Fitting a minibinder to an N-acetyltransferase domain

How does a small protein hold a surface where greasy and charged groups lie side by side? This site, on an N-acetyltransferase domain-containing protein from Gammaproteobacteria, is a helical face with neighboring loops, mixing aliphatic side chains and tyrosines with lysine and aspartate. Covering the nonpolar parts releases water, but burying a charge without a partner is costly.

The target: MGITAPTPLTSEHNLADFCCSDHGMNEWLKKKALKNHSSGLSRVYVICIANTRQVIGYYCLSTGSIQRNLAPGAMRHNAPESLPVVVLGRLAIDQAWAGKGLGVALLKDAVYRTMSIAQQVGVRALIVHALDDSVRNFYLKYAFVPSPFQSLTLLYPITLE

The starting binder, 63 residues long: MKYDQKLFSKKQRELFYEGAKPILEKGAKKVKSGEMTLKELREEYPFLEDELKKVLKEYGLDD

A model of the two together, with the target as the first chain:
């Protein structure tokens, strides 16, 4: 009934029954995620059913850069031609747990972790490349802003106050 | 899990609260009905403590 806080993926996590609505997200978690996590290509964070290792949700982060002109106008002022970013590569919830606010909870964790990283290194935004308009609308609801030139690319601006 | 709320703007915190509220309200209703204890609810979603505190206050369960 309960769920765990997000933790890094390990080989002991049970991925076999994970099933979200996107086939590619299911296959990537099962076939690629551990390799990418252990090799440093992406850091994968999972939530599980409490007191189990059964994964019911995940997201992953990597570093990246974007061209300045892909960013909203407010971000382009005094900015270099290439902006350092964190990429939210994937975020998915098992269908049996969908519609319950867990996607928002994972997004909150991803944003928090990005802001923590930004305390130590230069990061101007957390970005996502949405698969379709439905995914785009989810991120728009949570303060992401679309790129003026790539409408499925959305940015969460990082401001360090 | 404890999140330093200063890293989030007020608008961001409100958006996260609204998104998490449905599952937390379902839990709060179970506590009011006796189906679940308050202790059990507080342990179900440890990374949603901030959002849960607000829901519990709205349901009169924040003692």

All structures and binding effects here come from computer models, and none is an experimental measurement. Swaps are always in the binder, and each mutant is built from, and compared with, the best design so far.

Problem. Binder Glu44, in helix 2, touches target Met1 and Gly2 and shares a backbone hydrogen bond with Ile3. Loop residue Phe47 lies against target residues 3 to 6, Ile47 and Ala105. What follows from Glu44Asp with Phe47Tyr?

Solution. The pair is predicted to weaken binding, and no reliable placement emerges. The added hydroxyl may suit this largely nonpolar patch poorly, though the shorter acid could also be responsible.

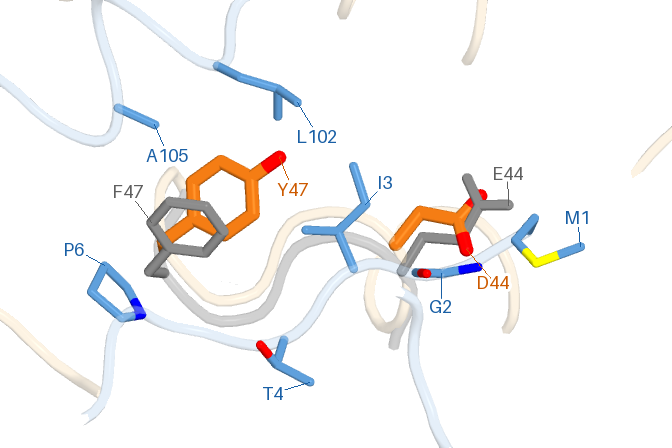
Glu44Asp and Phe47Tyr near target Met1, Ile3, Pro6 and Ala105, with old side chains gray, new ones orange and target residues blue. In every panel, a dashed line is a polar contact in that particular model; a bond that most other predictions lack is treated as absent in the text.

Problem. In the binder's opening loop, Phe8 rests on target Lys108, Val111 and Tyr112. How does Phe8His fare?

Solution. It is predicted to destabilize the complex. Histidine touches target Tyr112 and Met115 but leaves Lys108 and Val111, and binder Asp4 loses Tyr112. A smaller, polar ring probably covers this hydrocarbon surface less well.

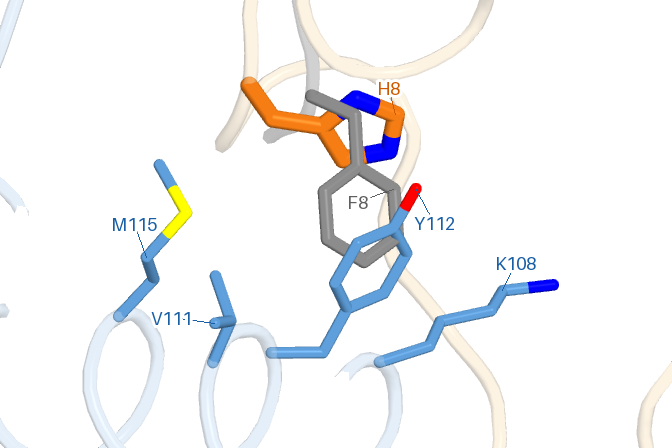
Phe8His beside target Lys108, Val111, Tyr112 and Met115.

Problem. Ala20, in binder helix 1, only grazes target Val104, while Phe47 spans the target's N-terminal loop and Ala105. What about Ala20Lys with Phe47Leu?

Solution. Binding is predicted to weaken greatly, leaving the docking uncertain. Leucine lacks the ring's broad face, and lysine adds charge near a lysine-bearing surface; either could contribute.

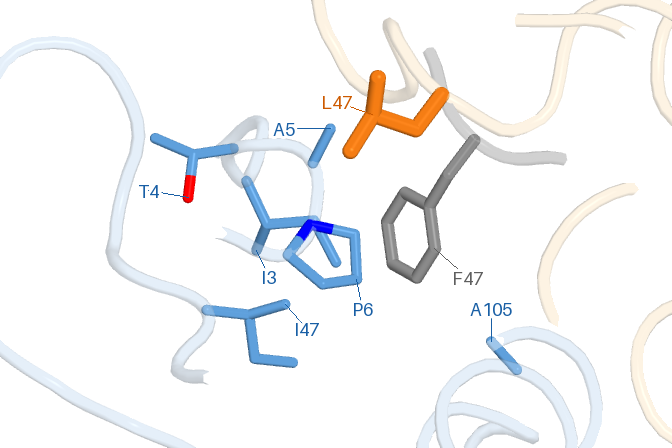
Phe47Leu laid onto the earlier design's pose, near target Ile3, Pro6, Ile47 and Ala105.

Problem. Phe16, in binder helix 1, touches only target Lys108, and Glu44 meets the target's first three residues. What do Phe16Trp and Glu44Met do?

Solution. Together they are predicted to strengthen binding, and this becomes the best design so far. Tryptophan reaches target Val104, Leu107, Lys108, Val111 and Tyr142, while methionine keeps the glutamate's contacts. The larger ring plausibly fills a hydrophobic hollow, although neither swap is tested alone.

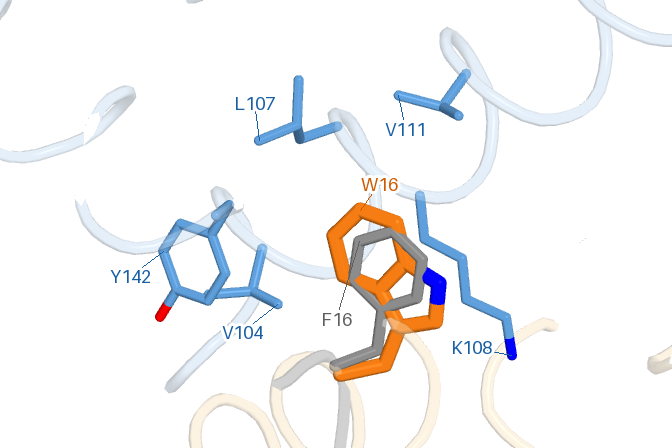
Phe16Trp among target Val104, Leu107, Lys108, Val111 and Tyr142.

Problem. Further along binder helix 1, Ile23 leans on target Lys100. What does Ile23Thr change?

Solution. Predicted binding stays about the same, and isoleucine is retained. Threonine still touches target Lys100 and hydrogen-bonds to the Gly101 backbone, but binder Tyr45 and Pro46 lose contact with the target's N-terminal loop. The gain and losses may cancel.

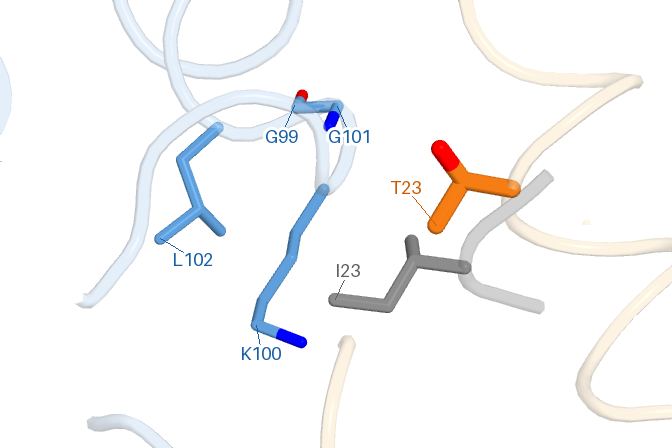
Ile23Thr beside target Lys100 and Gly101.

Problem. Binder Leu7, in the opening loop, covers target Tyr112 and Met115, and Phe47 covers Ile3 through Pro6 and Ala105. How do Leu7Val and Phe47His compare?

Solution. This mutant is predicted to destabilize the complex. Valine keeps both partners. Histidine gains a backbone hydrogen bond to target Lys108 but gives up Ile3, Thr4 and Ala105, and binder Met44 loses its bond to Ile3. A loosened hold on that loop is a likely cause, though valine may share the blame.

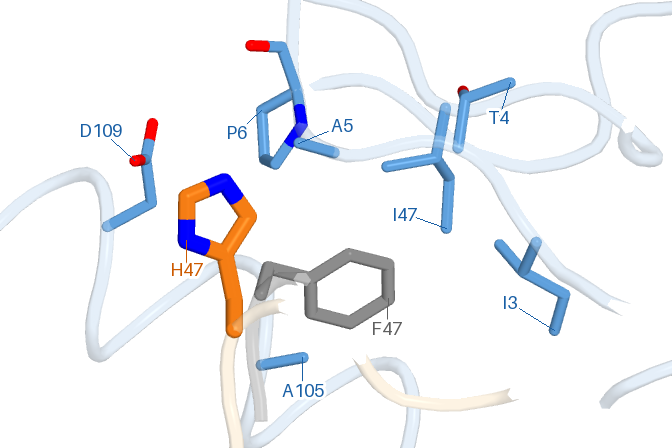
Phe47His near target Ile3, Thr4, Ala5, Pro6 and Ala105.

Problem. Binder loop residue Asp4 touches target Tyr112 and hydrogen-bonds to it through the backbone. What is the effect of Asp4Asn?

Solution. The swap is predicted to stabilize the complex and is carried forward. Asparagine makes the same contacts, so these do not explain the gain. Perhaps a neutral amide is cheaper to shield from water than a carboxylate.

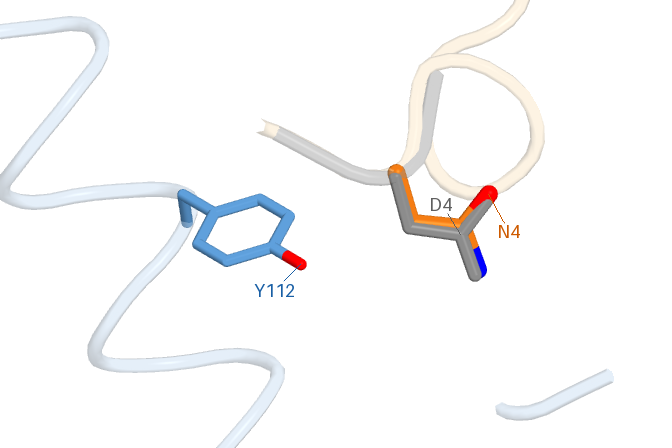
Asp4Asn beside target Tyr112.

Problem. Binder Phe8 now touches target Lys108, Tyr112 and Met115, while loop residue Pro46 brushes Ile3 and Ala5. What comes of Phe8Met with Pro46Phe?

Solution. A large weakening of binding is predicted. The new ring settles on target Ile3 and Ala5, but methionine loses Lys108, and binder Gln12 loses its hydrogen bond to Tyr156. Like histidine, methionine may be a poor substitute for the phenyl ring; removing proline could also loosen the binder's loop.

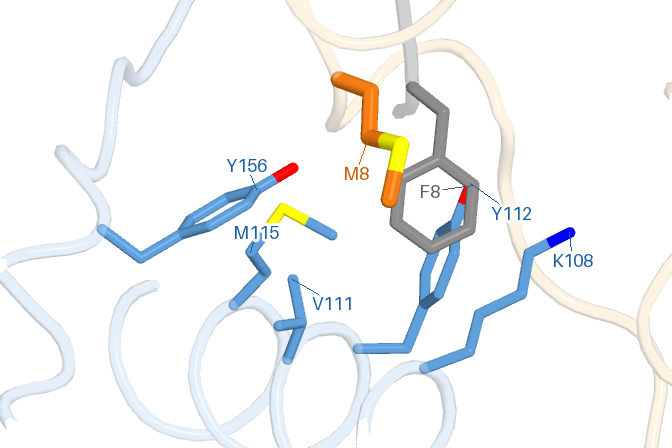
Phe8Met near target Lys108, Val111, Tyr112, Met115 and Tyr156.

Problem. Gln5, in the binder's opening loop, makes only glancing contact with target Lys108. What happens with Gln5Phe?

Solution. The complex is predicted to be strongly destabilized. Phenylalanine finds no lasting partner, binder Leu15 leaves target Tyr142, and binder Met44 leaves Met1 and Gly2. A bulky ring with nothing to cover may disturb the loop and shift the binder.

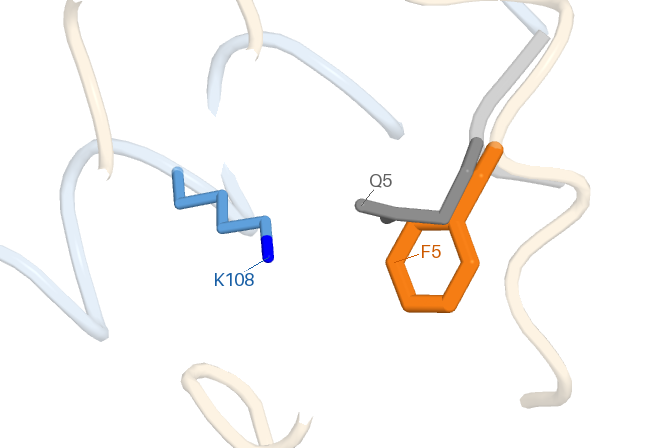
Gln5Phe near target Lys108.

Problem. Binder Trp16 sits between target Val104, Leu107, Lys108, Val111 and Tyr142. Glu51, in helix 3, forms a salt bridge with that lysine. Where do Trp16Gln and Glu51Trp lead?

Solution. They are predicted to weaken binding severely, and the model cannot place the binder with confidence. Losing both the hydrophobic filling and a charge partner probably explains this, in unknown shares.

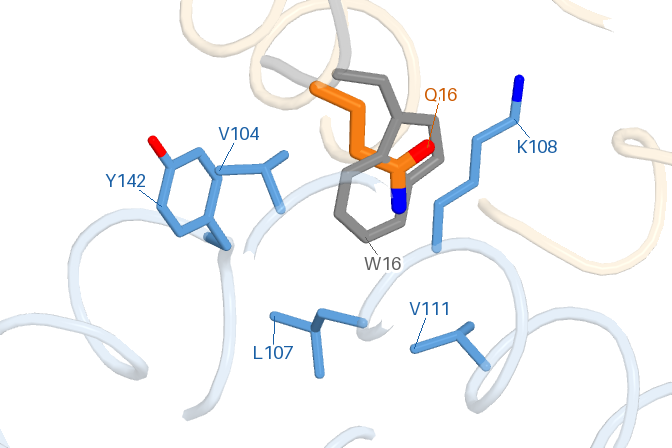
Trp16Gln laid onto the earlier design's pose, among target Val104, Leu107, Lys108, Val111 and Tyr142.

Problem. Binder loop residue Leu48 touches target Ala105, and Glu51 pairs with Lys108. What do Leu48Val and Glu51Arg bring?

Solution. The pair is predicted to destabilize the complex greatly, with no dependable docking. Arginine would face target Lys108 with a like charge, and valine may be too short to cover Ala105.

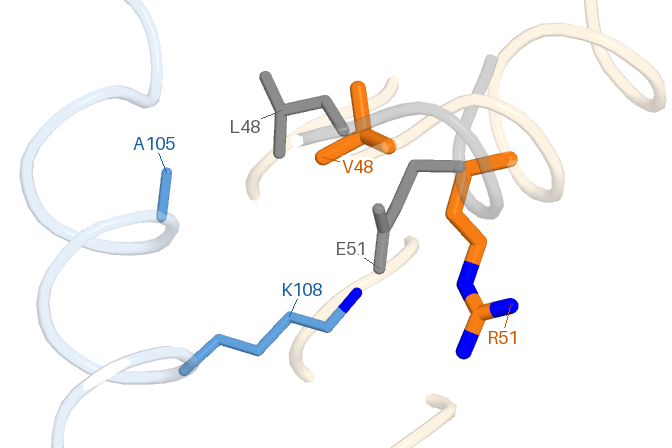
Leu48Val and Glu51Arg laid onto the earlier design's pose, near target Ala105 and Lys108.

Problem. One helical turn from Trp16 and its hollow, binder Gly19 skims target Gly101, Val104 and Tyr142. How does Trp16Val with Gly19Phe turn out?

Solution. Much weaker binding is predicted, and the arrangement of the chains is unresolved. Valine probably underfills the hollow, while phenylalanine may crowd a close approach between the proteins.

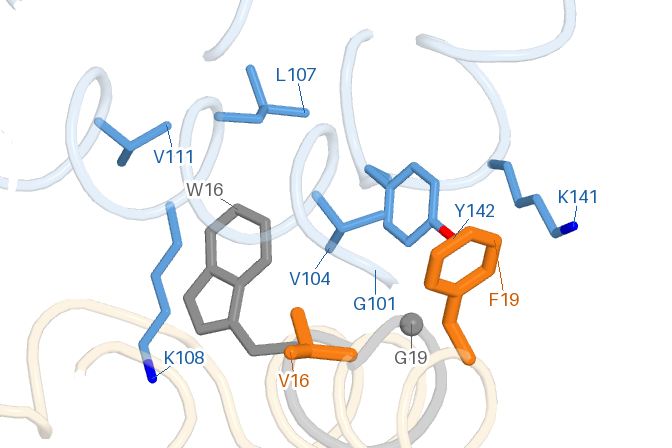
Trp16Val and Gly19Phe near target Gly101, Val104, Leu107, Val111 and Tyr142.

Problem. Binder Ala20 now lies at the edge of contact with target Lys100 and Gly101. What does Ala20Lys do alone?

Solution. It is predicted to weaken binding sharply. The lysine lies across target Val104 and Ala105 with its charge near Lys108, and binder Leu48 loses Ala105. Repulsion and crowding are the likely causes, so this swap may also account for much of the earlier loss alongside Phe47Leu.

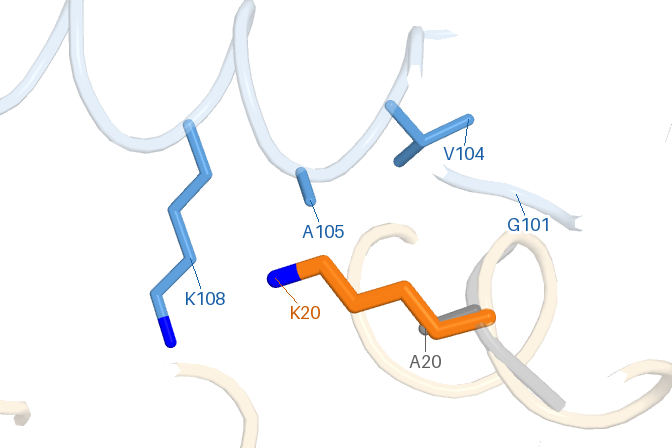
Ala20Lys near target Gly101, Val104, Ala105 and Lys108.

Problem. Gln12, in binder helix 1, touches and hydrogen-bonds to Tyr156 on a target strand, while Met44 holds the target's first three residues. What results from Gln12Asn and Met44Leu?

Solution. Marked destabilization of the complex is predicted. Both new residues keep the old contacts, and only the salt bridge from binder Asp50 to target Lys108 disappears. The contacts do not readily explain so large a loss.

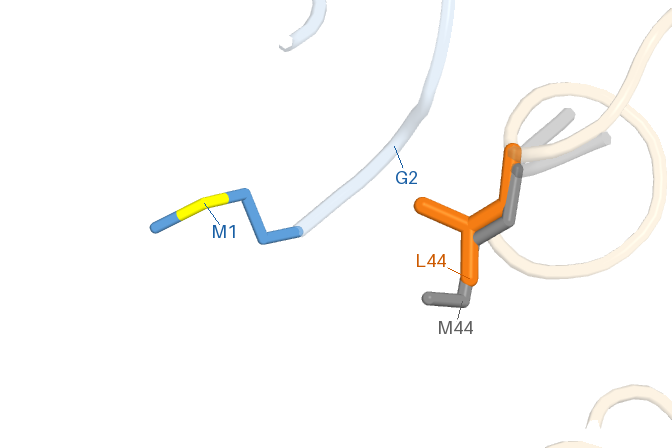
Met44Leu beside target Met1 and Gly2.

Problem. Binder Phe47 touches the target's N-terminal loop, Ile47 and Ala105, and Asp50, in helix 3, pairs with Lys108. What about Phe47Ser with Asp50Glu?

Solution. These swaps are predicted to weaken binding. Serine hydrogen-bonds to the target's Ala105 backbone and, through its own backbone, to Lys108, but abandons the loop, as does binder Met44. Glutamate finds no steady partner. The new bonds apparently cannot repay the lost packing and salt bridge.

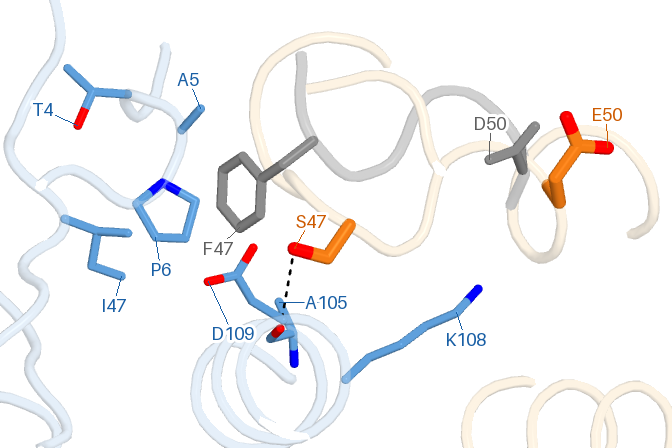
Phe47Ser and Asp50Glu near target Ala5, Pro6, Ala105 and Lys108.

Problem. Binder loop residue Tyr3 lies on target Lys108, Asp109 and Tyr112 and hydrogen-bonds to the aspartate; Leu48 touches Ala105. How do Tyr3Gln and Leu48Ser fare?

Solution. They are predicted to destabilize the complex severely, and no trustworthy placement remains. Both trade nonpolar surface for smaller polar groups, which probably weakens two anchors at once.

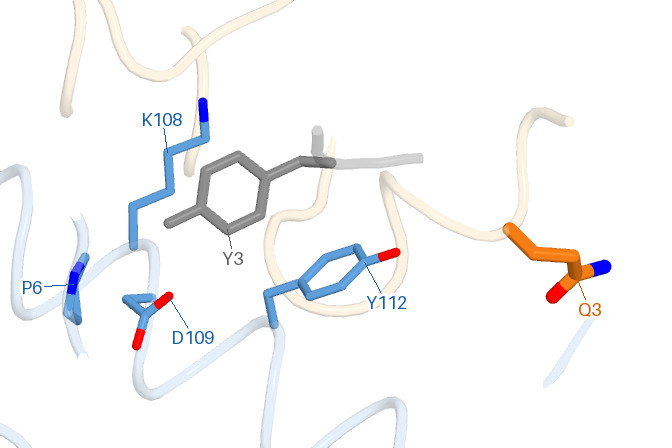
Tyr3Gln laid onto the earlier design's pose, near target Pro6, Lys108, Asp109 and Tyr112.

Problem. In the binder's opening loop, Lys2 hardly reaches target Tyr112, and Leu48 contacts only Ala105. What follows from Lys2Arg with Leu48Phe?

Solution. This mutant is predicted to strengthen binding and becomes the best design so far. Phenylalanine spreads over target Gly101, Val104 and Ala105, and binder Phe47 gains Leu102, although Asp50 loses its salt bridge. Arginine makes no steady contact, so the broader packing is the likelier cause, though it is not isolated.

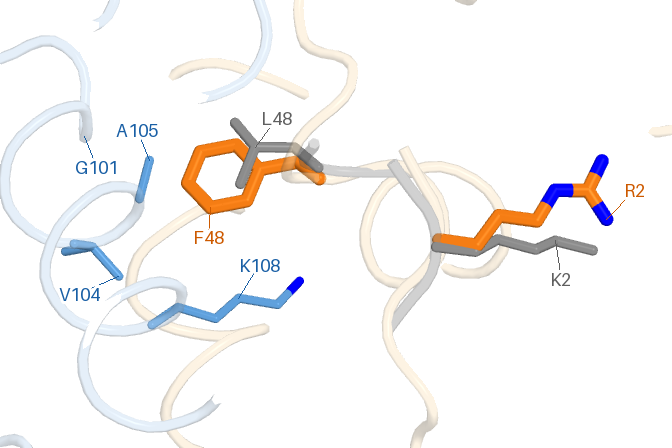
Leu48Phe and Lys2Arg, with target Gly101, Val104, Ala105 and Lys108.

That mutant is the best overall, carrying Lys2Arg, Asp4Asn, Phe16Trp, Glu44Met and Leu48Phe. It is predicted to bind far more strongly than the starting design, with a confidently modelled interface.

Its sequence: MRYNQKLFSKKQRELWYEGAKPILEKGAKKVKSGEMTLKELREMYPFFEDELKKVLKEYGLDD

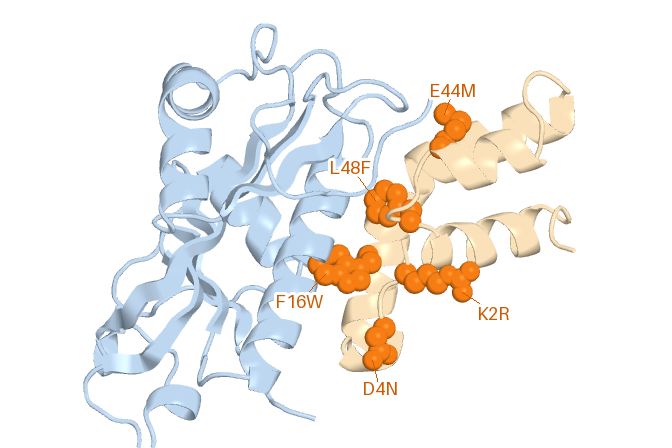
The final complex, with the target pale blue, the binder pale orange and side chains that differ from the start as orange spheres.

What does this target want? The predictions favor aromatic side chains along its helical face: binder Trp16 between target Val104, Leu107, Val111 and Tyr142; Phe48 over Gly101, Val104 and Ala105; Phe47 joining the N-terminal loop to Leu102 and Ala105; and Tyr3 and Phe8 around Lys108 and Tyr112. Much of this evidence comes from paired swaps, so individual credit is tentative.

Around that core, the models favor neutral Asn4 over aspartate. They retain binder Leu7 against target Met115, Gln12 bonded to Tyr156, Met44 with its backbone bond to Ile3, and acidic Glu51 opposite Lys108. Binder position 23 accepts isoleucine or threonine. The predictions argue against positive charge close to target Lys108, a bulky ring at binder position 5, large side chains at 20 and perhaps 19, and smaller or more polar replacements for the aromatic anchors, even when these add a hydrogen bond.